User: How does this antibody Fv sit on its target, a DUF3052 domain-containing protein from the Terrabacteria group?

Target: MDASVIKKLQFKSGTKAAVLNAPPGYVDESIPVSESLTGAAGQSLDFVQVFVRNAGDLARVIPEVQKALKHDGLLWISYPKGSSKVKTDLNRDILWKEMEQYHLLGVSLVSIDETWSAMRFRPADKVGSSP

Starting design: VH: QVQLVQSGAEVKKPGASVKVSCKASGYNFGLFSINWVRQAPGQGLEWMGWIMPGTDDKDYAQKVQGRVTMTADTSTSTAYMDLRSLRSDDTAVYYCARFGFGRGAGALDVWGQGTTVTVSS VL: DIVMTQTPLSLSVTPGQPASISCKSSQSIKLVLGITLLYWYLQKPGQPPQLLIYEASNRASGVPDRFSGSGSGTDFTLKISRVEAEDVGIYYCMQYYGNRRTFGQGTKVEIK

Predicted starting complex, target first:
Amino acid sequence: MDASVIKKLQFKSGTKAAVLNAPPGYVDESIPVSESLTGAAGQSLDFVQVFVRNAGDLARVIPEVQKALKHDGLLWISYPKGSSKVKTDLNRDILWKEMEQYHLLGVSLVSIDETWSAMRFRPADKVGSSP
Amino acid sequence: QVQLVQSGAEVKKPGASVKVSCKASGYNFGLFSINWVRQAPGQGLEWMGWIMPGTDDKDYAQKVQGRVTMTADTSTSTAYMDLRSLRSDDTAVYYCARFGFGRGAGALDVWGQGTTVTVSS
Amino acid sequence: DIVMTQTPLSLSVTPGQPASISCKSSQSIKLVLGITLLYWYLQKPGQPPQLLIYEASNRASGVPDRFSGSGSGTDFTLKISRVEAEDVGIYYCMQYYGNRRTFGQGTKVEIK
């Protein structure tokens, strides 16, 4: 995770953070993040980024993330771009719709690299009637 | 309000290219895909592809794969569809449409006015 | 690609009478949690398409309650309980479950 990505994801110094299922080399030893949710129960995390390859991954991981992440903490779901060679049943539209079932709405979309996009989600009650 | 405004009509010869623009306003352009849909005279709607302006992620319909390029300029909130090697059966009205999520609904919810492209000898 | 098949392709209806349009998908278009990604659009003469029904059965904002959608799995129906002159145009079903969106062929609704 380089400086450009840190800024895009709103990652701040001192953040209690987890990055799950990241591609090789994404998690740098210089950035203090956990690669698991172990020990994070009780909604103690400020930031979670999850890399998913398919819709089934969401069903397995999102309930556990919701136990670990503070209400309205930074939640980023990273998924393969349609232009990548990665086989997936996900795109931005399907991801948005799948996450809505957990009462989470997309509010921002950024490019991680040529393979991965990331969308930030917030609790539906925090998105409100904003234009 | 949310609007998509397209460039004007085009007349082209076979073998040429056409680039249709779609200027968006009233929403976060980088968050929602722009889809391109065409309609030949007297025919149904044909989806051509989509682009995510914020990430430049995209996918194209098989029928136009290799002849189409979709791009977006987030600084001007404008999407583009470039169709090359035009044939007479590319004669159609070309629409851009946003894939929005108003009130929990995912749909092509806002459409441009359409751009007529005529390909004739 | 998921094929969407509409029947009939044309309807001629006396004002005030009901109309029914069928849409069949070549495979299930339902998400794991049960939401069906089936949409109905109306294209009135000389206009771009406009959203009518989302997720098989929900009316879009401003759509009269004489319009209703139903169905699940692969078989879907749009009903107009009493056709009015303003309802003329071409009706399309669409899915976005697949990576590539597809439309039905369209059903032209006319007034007798």
């Amino acid at each position: 995770m380089d400086a450009s990505v840190i800024k895009k994801l709103q990652f701040k110094s001192g953040t209690k953070a987890a990055v799950l299922n990241a591609p090789p080399g994404y998690v740098d030893e210089s950035i203090p993040v956990s690669e698991s949710l172990t020990g994070a129960a009780g909604q103690s995390l400020d930031f979670v980024q999850v890399f998913v390859r398919n819709a089934g991954d969401l069903a397995r991981v999102i309930p556990e993330v919701q136990k670990a992440l503070k209400h309205d903490g930074l939640l980023w779901i990273s998924y393969p771009k349609g232009s990548s060679k990665v086989k997936t049943d996900l795109n931005r539209d399907i991801l948005w719709k799948e996450m809505e079932q957990y009462h989470l709405l997309g509010v921002s979309l950024v490019s991680i690299d040529e393979t991965w996009s990331a969308m930030r989600f917030r609790p539906a009650d925090k998105v409100g009637s904003s234009p | 309000q949310v609007q998509l405004v397209q460039s004007g009509a085009e007349v082209k010869k076979p073998g040429a290219s056409v680039k249709v623009s779609c200027k968006a306003s009233g929403y976060n352009f980088g968050l929602f895909s722009i889809n391109w849909v065409r309609q030949a005279p007297g025919q149904g709607l044909e989806w051509m592809g989509w682009i995510m302006p914020g990430t430049d992620d995209k996918d194209y319909a098989q029928k136009v794969q290799g002849r189409v390029t979709m791009t977006a300029d987030t600084s001007t909130s404008t999407a583009y569809m470039d169709l090359r090697s035009l044939r007479s059966d590319d004669t159609a009205v070309y629409y851009c449409a946003r894939f929005g999520f108003g009130r929990g609904a995912g749909a092509l919810d806002v459409w441009g006015q359409g751009t007529t492209v005529t390909v004739s000898s | 690609d998921i094929v969407m098949t509409q029947t009939p392709l044309s309807l001629s209806v006396t004002p005030g009478q009901p109309a029914s349009i069928s849409c069949k998908s070549s495979q299930s278009i339902k998400l794991v949690l049960g939401i069906t990604l089936l949409y109905w659009y109306l294209q009135k003469p000389g206009q771009p398409p406009q959203l009518l029904i989302y997720e098989a059965s929900n009316r879009a904002s401003g759509v009269p309650d004489r319009f209703s959608g139903s169905g699940s799995g692969t078989d879907f129906t749009l009903k107009i309980s009493r056709v009015e002159a303003e309802d003329v145009g071409i009706y399309y079903c669409m899915q976005y479950y697949g990576n590539r969106r597809t439309f039905g062929q369209g059903t032209k609704v006319e007034i007798k």

Model: The structures here are predictions, and every statement about binding rests on scoring their interfaces, not on measurement. Numbering is sequential along each chain; binder residues are marked heavy or light, and the rest are the target's.

Heavy Leu31, Met52 and Thr55 cover the target strand from Val107 to Ser111, while heavy Asp57 holds the loop at Lys81 to Ser83. Heavy Phe99, heavy Phe101 and light Tyr96 meet the helix carrying Asp93. On that helix, Asp93 forms a salt bridge with light Arg101, and Lys97 with light Glu55.

User: What happens with heavy F32W/light R101A?

Model: Heavy Phe32 grazes Arg92 and Trp96, and light Arg101 pairs with Asp93. The swaps are predicted to impair binding. No reliable pose emerges; losing the salt bridge is a plausible cost, but the two effects cannot be separated.

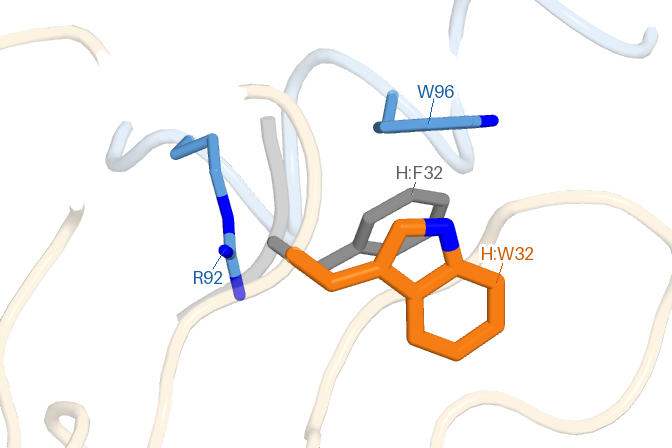
Heavy F32W beside Arg92 and Trp96, with the old side chain gray, the new one orange and target residues blue. Throughout, dashed lines are the polar contacts of just the one model drawn; some don't hold up in repeat predictions, and the text doesn't count them.

User: And heavy D57P/F99L?

Model: Heavy Asp57 lies against Lys81 and hydrogen-bonds to the backbone of Gly82 and Ser83; heavy Phe99 rests on Asp93. Predicted binding is reduced from the start. The placement is uncertain, though proline could not supply those side-chain hydrogen bonds.

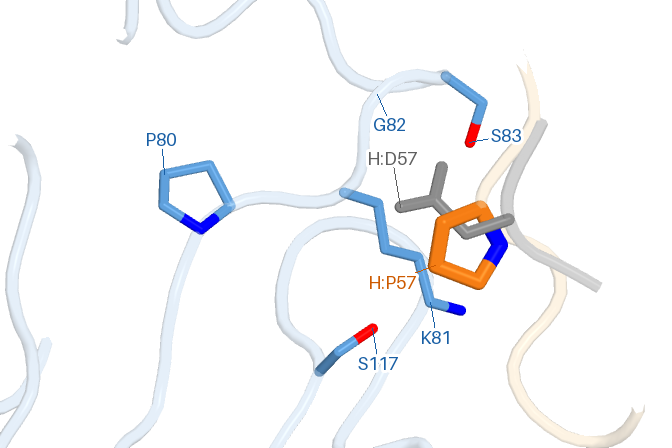
Heavy D57P, overlaid on the earlier pose, near Lys81, Gly82 and Ser83.

User: What about heavy L31K/K58T?

Model: Heavy Leu31 touches Trp96, Val107 and Ser108 and makes a backbone hydrogen bond to Arg92, while heavy Lys58 skims Gly82 and Ser83. The calculation disfavors this design and gives no dependable pose. A charge may suit the leucine's largely nonpolar surroundings poorly, although either swap could be responsible.

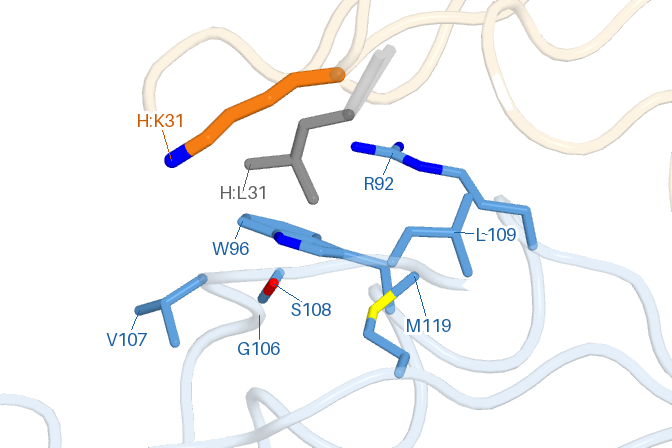
Heavy L31K among Arg92, Trp96, Val107 and Leu109.

User: How does heavy F32L/light L37F fare?

Model: Both old residues make only glancing contact, heavy Phe32 with Arg92 and Trp96, light Leu37 with Lys97. The design is inferior to the start by the score. It cannot be placed with confidence, and such slight contacts do not explain the loss.

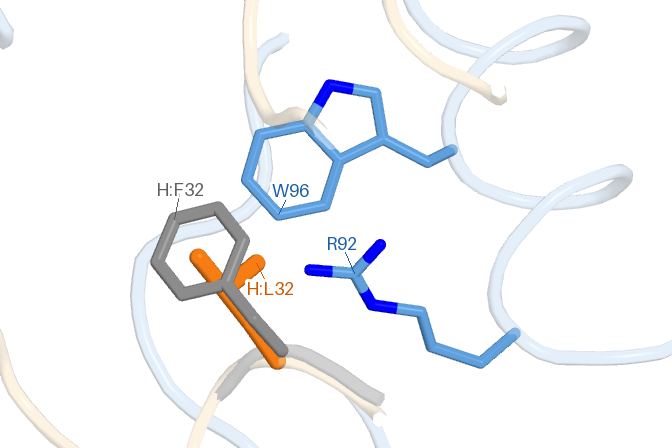
Heavy F32L, overlaid on the earlier pose, beside Arg92 and Trp96.

User: What does heavy D57T do alone?

Model: It replaces the aspartate bonded to the Gly82 and Ser83 backbone, and is predicted to impair binding. With no trustworthy pose, the reason is an inference: threonine lacks the carboxylate that suits backbone amides and the nearby Lys81.

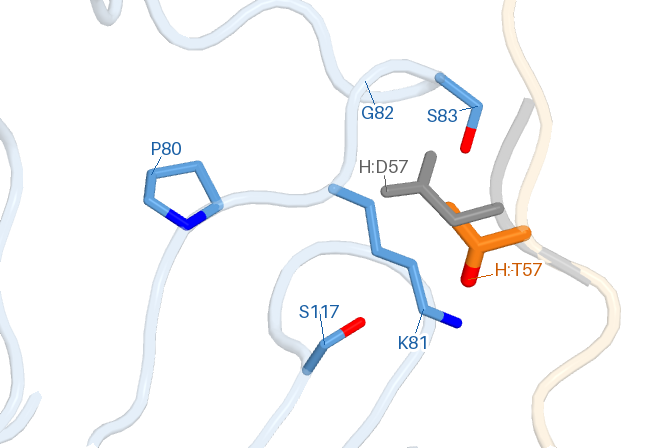
Heavy D57T, overlaid on the earlier pose, near Lys81, Gly82 and Ser83.

User: And heavy M52I/F101S?

Model: Heavy Met52 contacts Arg92 and Leu109, and heavy Phe101 spreads across Arg92, Asp93, Trp96 and Lys97. Predicted binding is greatly improved, making this the current lead, with both swaps carried forward. Heavy Ile52 keeps the methionine's partners, while heavy Ser101 touches only Trp96. The ring may have crowded the helix, or the less flexible isoleucine may fit better; neither swap can take the credit alone.

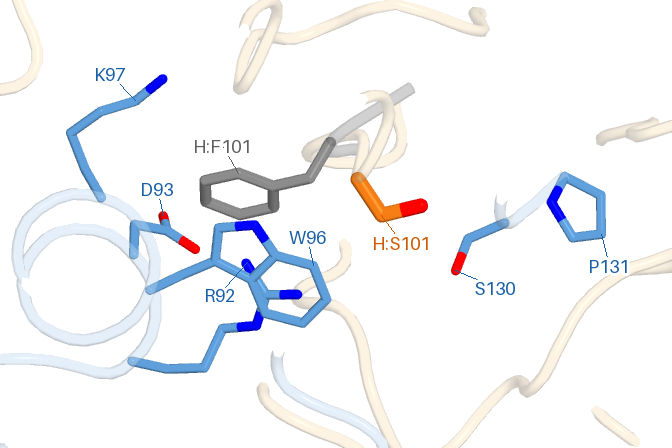
Heavy F101S beside Arg92, Asp93, Trp96 and Lys97.

User: What about heavy A105Q?

Model: Heavy Ala105 just reaches Lys97. Predicted binding is essentially unchanged, so the current lead keeps alanine. Glutamine also only brushes Lys97, apparently gaining nothing from its length.

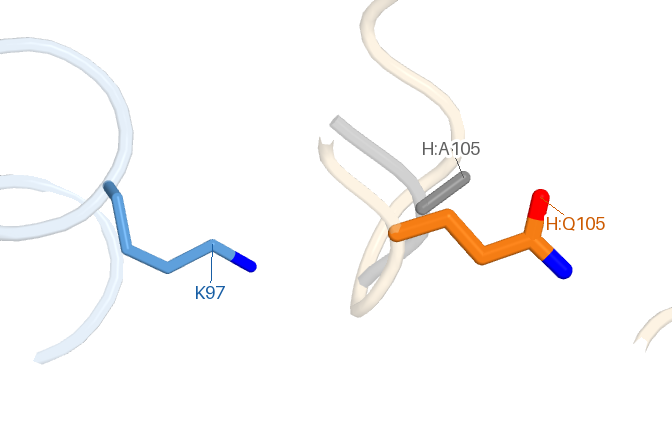
Heavy A105Q near Lys97.

User: How does heavy S101V compare?

Model: Heavy Ser101 sits against Trp96. The swap is disfavored by the calculation. Valine still meets Trp96, so the contacts offer no explanation, but a branched, nonpolar side chain may fit here less comfortably than a small polar one.

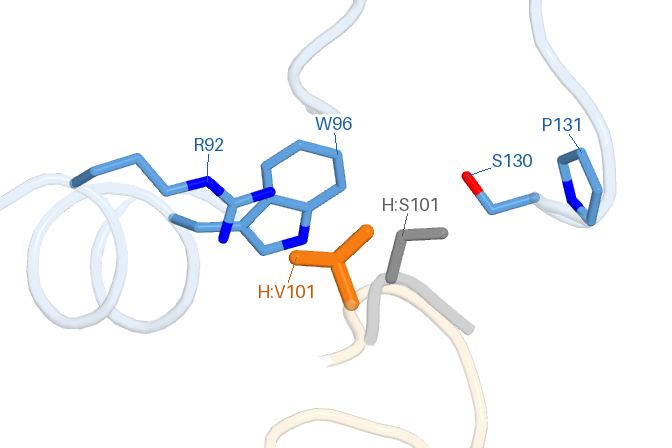
Heavy S101V beside Arg92 and Trp96.

User: What comes of heavy L31W/G104A?

Model: In the current lead, heavy Leu31 bonds through backbone to Arg92 and nestles among Trp96, Val107, Ser108 and Leu109; heavy Gly104 grazes Lys97 and Glu100. This design is far inferior by the score. No convincing pose is found. Both swaps add bulk, and either might crowd the interface.

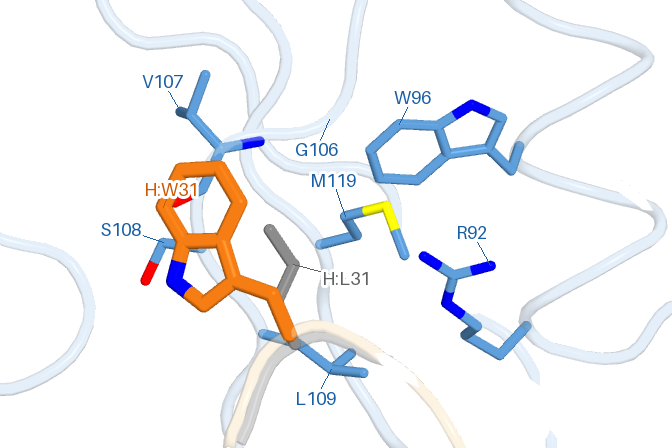
Heavy L31W, overlaid on the earlier pose, among Arg92, Trp96, Val107 and Leu109.

User: And heavy G54F?

Model: Heavy Gly54 lightly touches Leu109, Val110 and Ser111. Predicted binding is sharply reduced, and the pose is unresolved. There is probably no room for a ring against the strand, or the binder's turn may need glycine's backbone freedom.

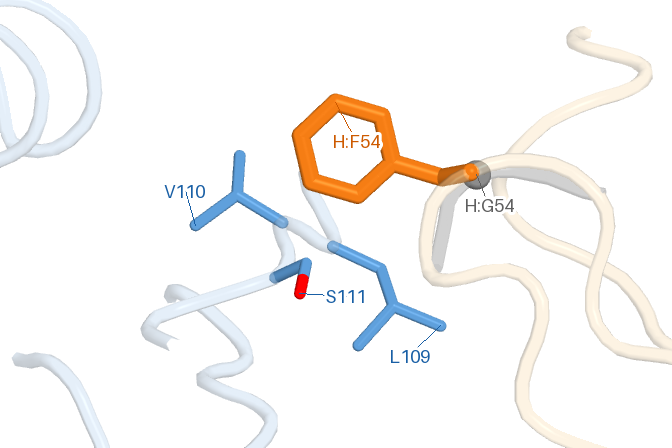
Heavy G54F, overlaid on the earlier pose, beside Leu109, Val110 and Ser111.

User: What does heavy G26M do?

Model: Heavy Gly26 has only marginal contact with Pro131, the target's terminal residue. The design is about level with the current lead by the score and is not kept. Methionine's contact is just as marginal, suggesting a peripheral position.

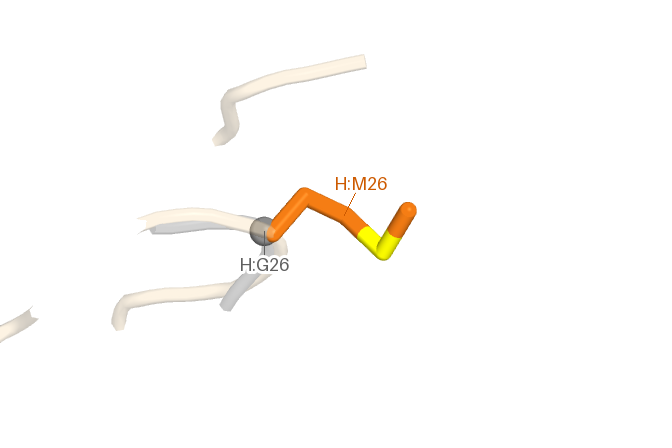
Heavy G26M, with no target residue close enough to draw.

User: What about heavy D57N/light L37G?

Model: Heavy Asp57 touches Lys81 and bonds to the Gly82 and Ser83 backbone, now with a further hydrogen bond to Ser83. Light Leu37 skims Ile94 and Lys97. The pair is predicted to impair binding severely. The Fv adopts a different pose, where heavy Asn57 hydrogen-bonds to Asn91 and touches Ile94, and light Gly37 has no consistent partner. Losing the charge may release the target loop, though removing the leucine could also contribute.

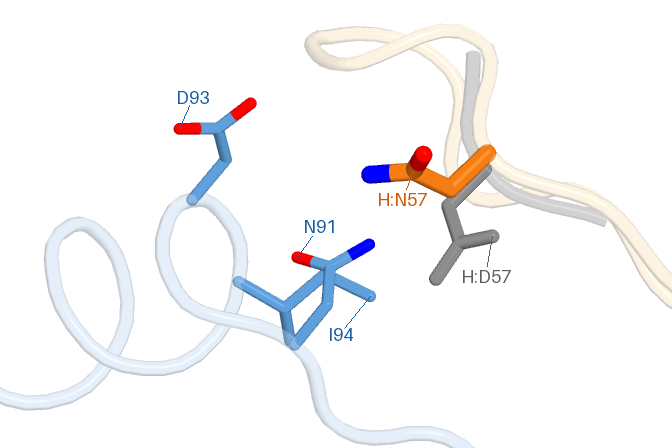
Heavy D57N, with the old binder overlaid on the new pose, near Asn91, Asp93 and Ile94.

User: How does heavy R98W fare?

Model: Heavy Arg98 hydrogen-bonds to the backbone of Pro131. The swap is predicted to improve binding and joins the current lead. Tryptophan lies against Pro131, and contacts appear between heavy Trp50 and Gly82, heavy Ala105 and Asp93, and light Val32 and Ile94. Light Leu33 and Ile35 leave target Gln101. Aromatic rings pair well with proline, but the gain may also reflect this wider resettling.

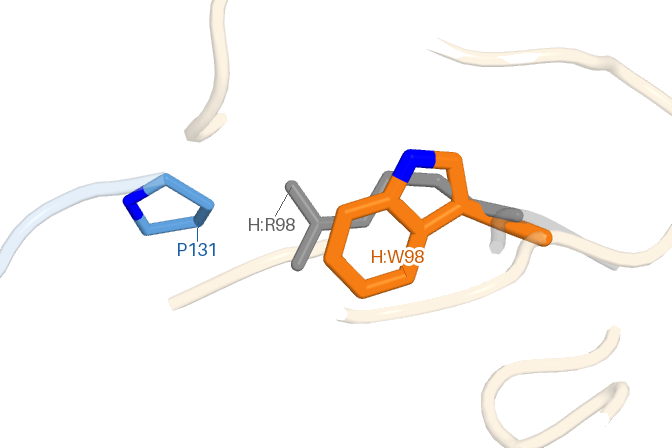
Heavy R98W beside Pro131.

User: And light Y96F?

Model: Light Tyr96 rests on Asp93 and hydrogen-bonds to both Asn91 and Asp93. Predicted binding is reduced relative to the current lead. Phenylalanine keeps the packing but loses both bonds, which points to the missing hydroxyl. Heavy Ser101 also loses Trp96, and light Leu31 replaces light Val32 and Leu37 against Ile94.

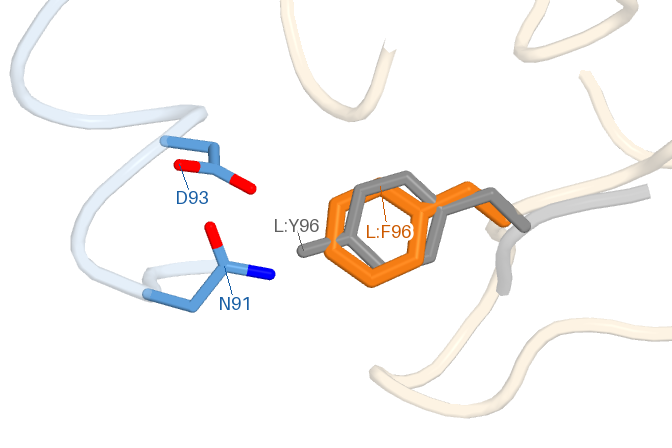
Light Y96F beside Asn91 and Asp93.

User: What happens with heavy G104W?

Model: Heavy Gly104 only brushes Lys97. The calculation disfavors the swap. Tryptophan contacts Ser129, Ser130 and Pro131 and bonds to the Ser129 backbone, while heavy Arg103 bonds to that of Gly128. However, heavy Phe99 and Ala105 lose Asp93, and heavy Trp50 loses Gly82. Gripping the target's tail seems a poor trade for those central contacts.

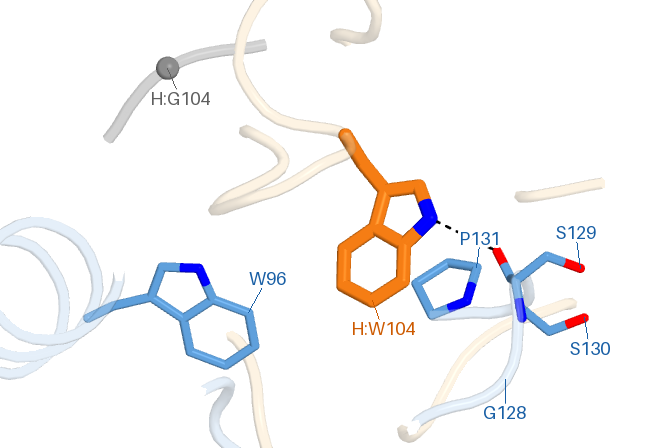
Heavy G104W, with the old binder overlaid on the new pose, near Trp96 and Gly128 to Pro131.

User: What about heavy S101I/A105V?

Model: Heavy Ser101 meets Trp96, and heavy Ala105 meets Asp93. The design is inferior to the current lead by the score. Isoleucine retains Trp96, valine reaches Asp93 and Lys97, and heavy Lys58 gains a backbone hydrogen bond with Ser83. Meanwhile heavy Phe32 loses Arg92, light Leu33 loses Ala55, and light Leu37 loses Ile94. Extra bulk against the helix may displace other contacts, consistent with heavy S101V, though neither swap is isolated here.

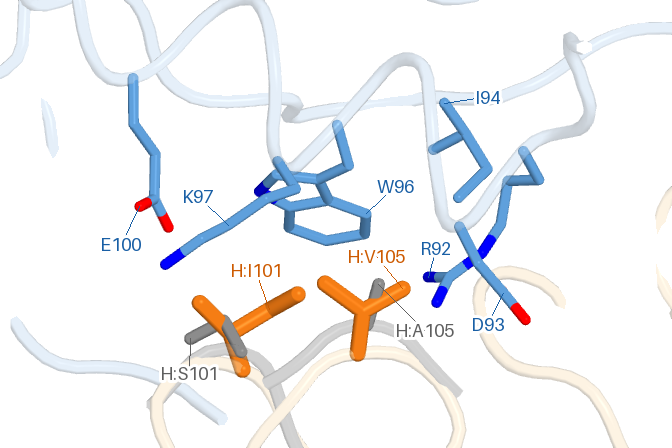
Heavy S101I/A105V near Arg92, Asp93, Trp96 and Lys97.

User: Which design ranks best overall?

Model: The one carrying heavy M52I/R98W/F101S. It is far superior to the start by the score, and its interface is predicted with confidence.

Sequence: VH: QVQLVQSGAEVKKPGASVKVSCKASGYNFGLFSINWVRQAPGQGLEWMGWIIPGTDDKDYAQKVQGRVTMTADTSTSTAYMDLRSLRSDDTAVYYCAWFGSGRGAGALDVWGQGTTVTVSS VL: DIVMTQTPLSLSVTPGQPASISCKSSQSIKLVLGITLLYWYLQKPGQPPQLLIYEASNRASGVPDRFSGSGSGTDFTLKISRVEAEDVGIYYCMQYYGNRRTFGQGTKVEIK

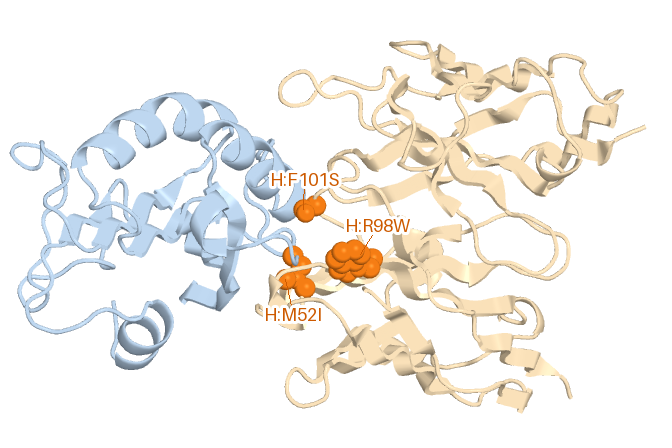
The whole final complex, target pale blue and binder pale orange, with the side chains changed by heavy M52I/R98W/F101S as orange spheres.

User: What does this target want from a binder?

Model: The predictions favor specific polar partners: a carboxylate at heavy 57 for the Lys81 to Ser83 loop, a tyrosine at light 96 for Asn91 and Asp93, and salt bridges from light Arg101 to Asp93 and light Glu55 to Lys97. Along the strand, they favor medium-sized nonpolar side chains at heavy 31 and 52, with heavy Thr55 alongside and glycine at heavy 54. Tryptophan at heavy 98 suits Pro131, and a small serine at heavy 101 suits the helix face at Trp96.

They disfavor stripping those polar groups or adding bulk at heavy 54, 101 or 104, even where a larger side chain touches more of the target.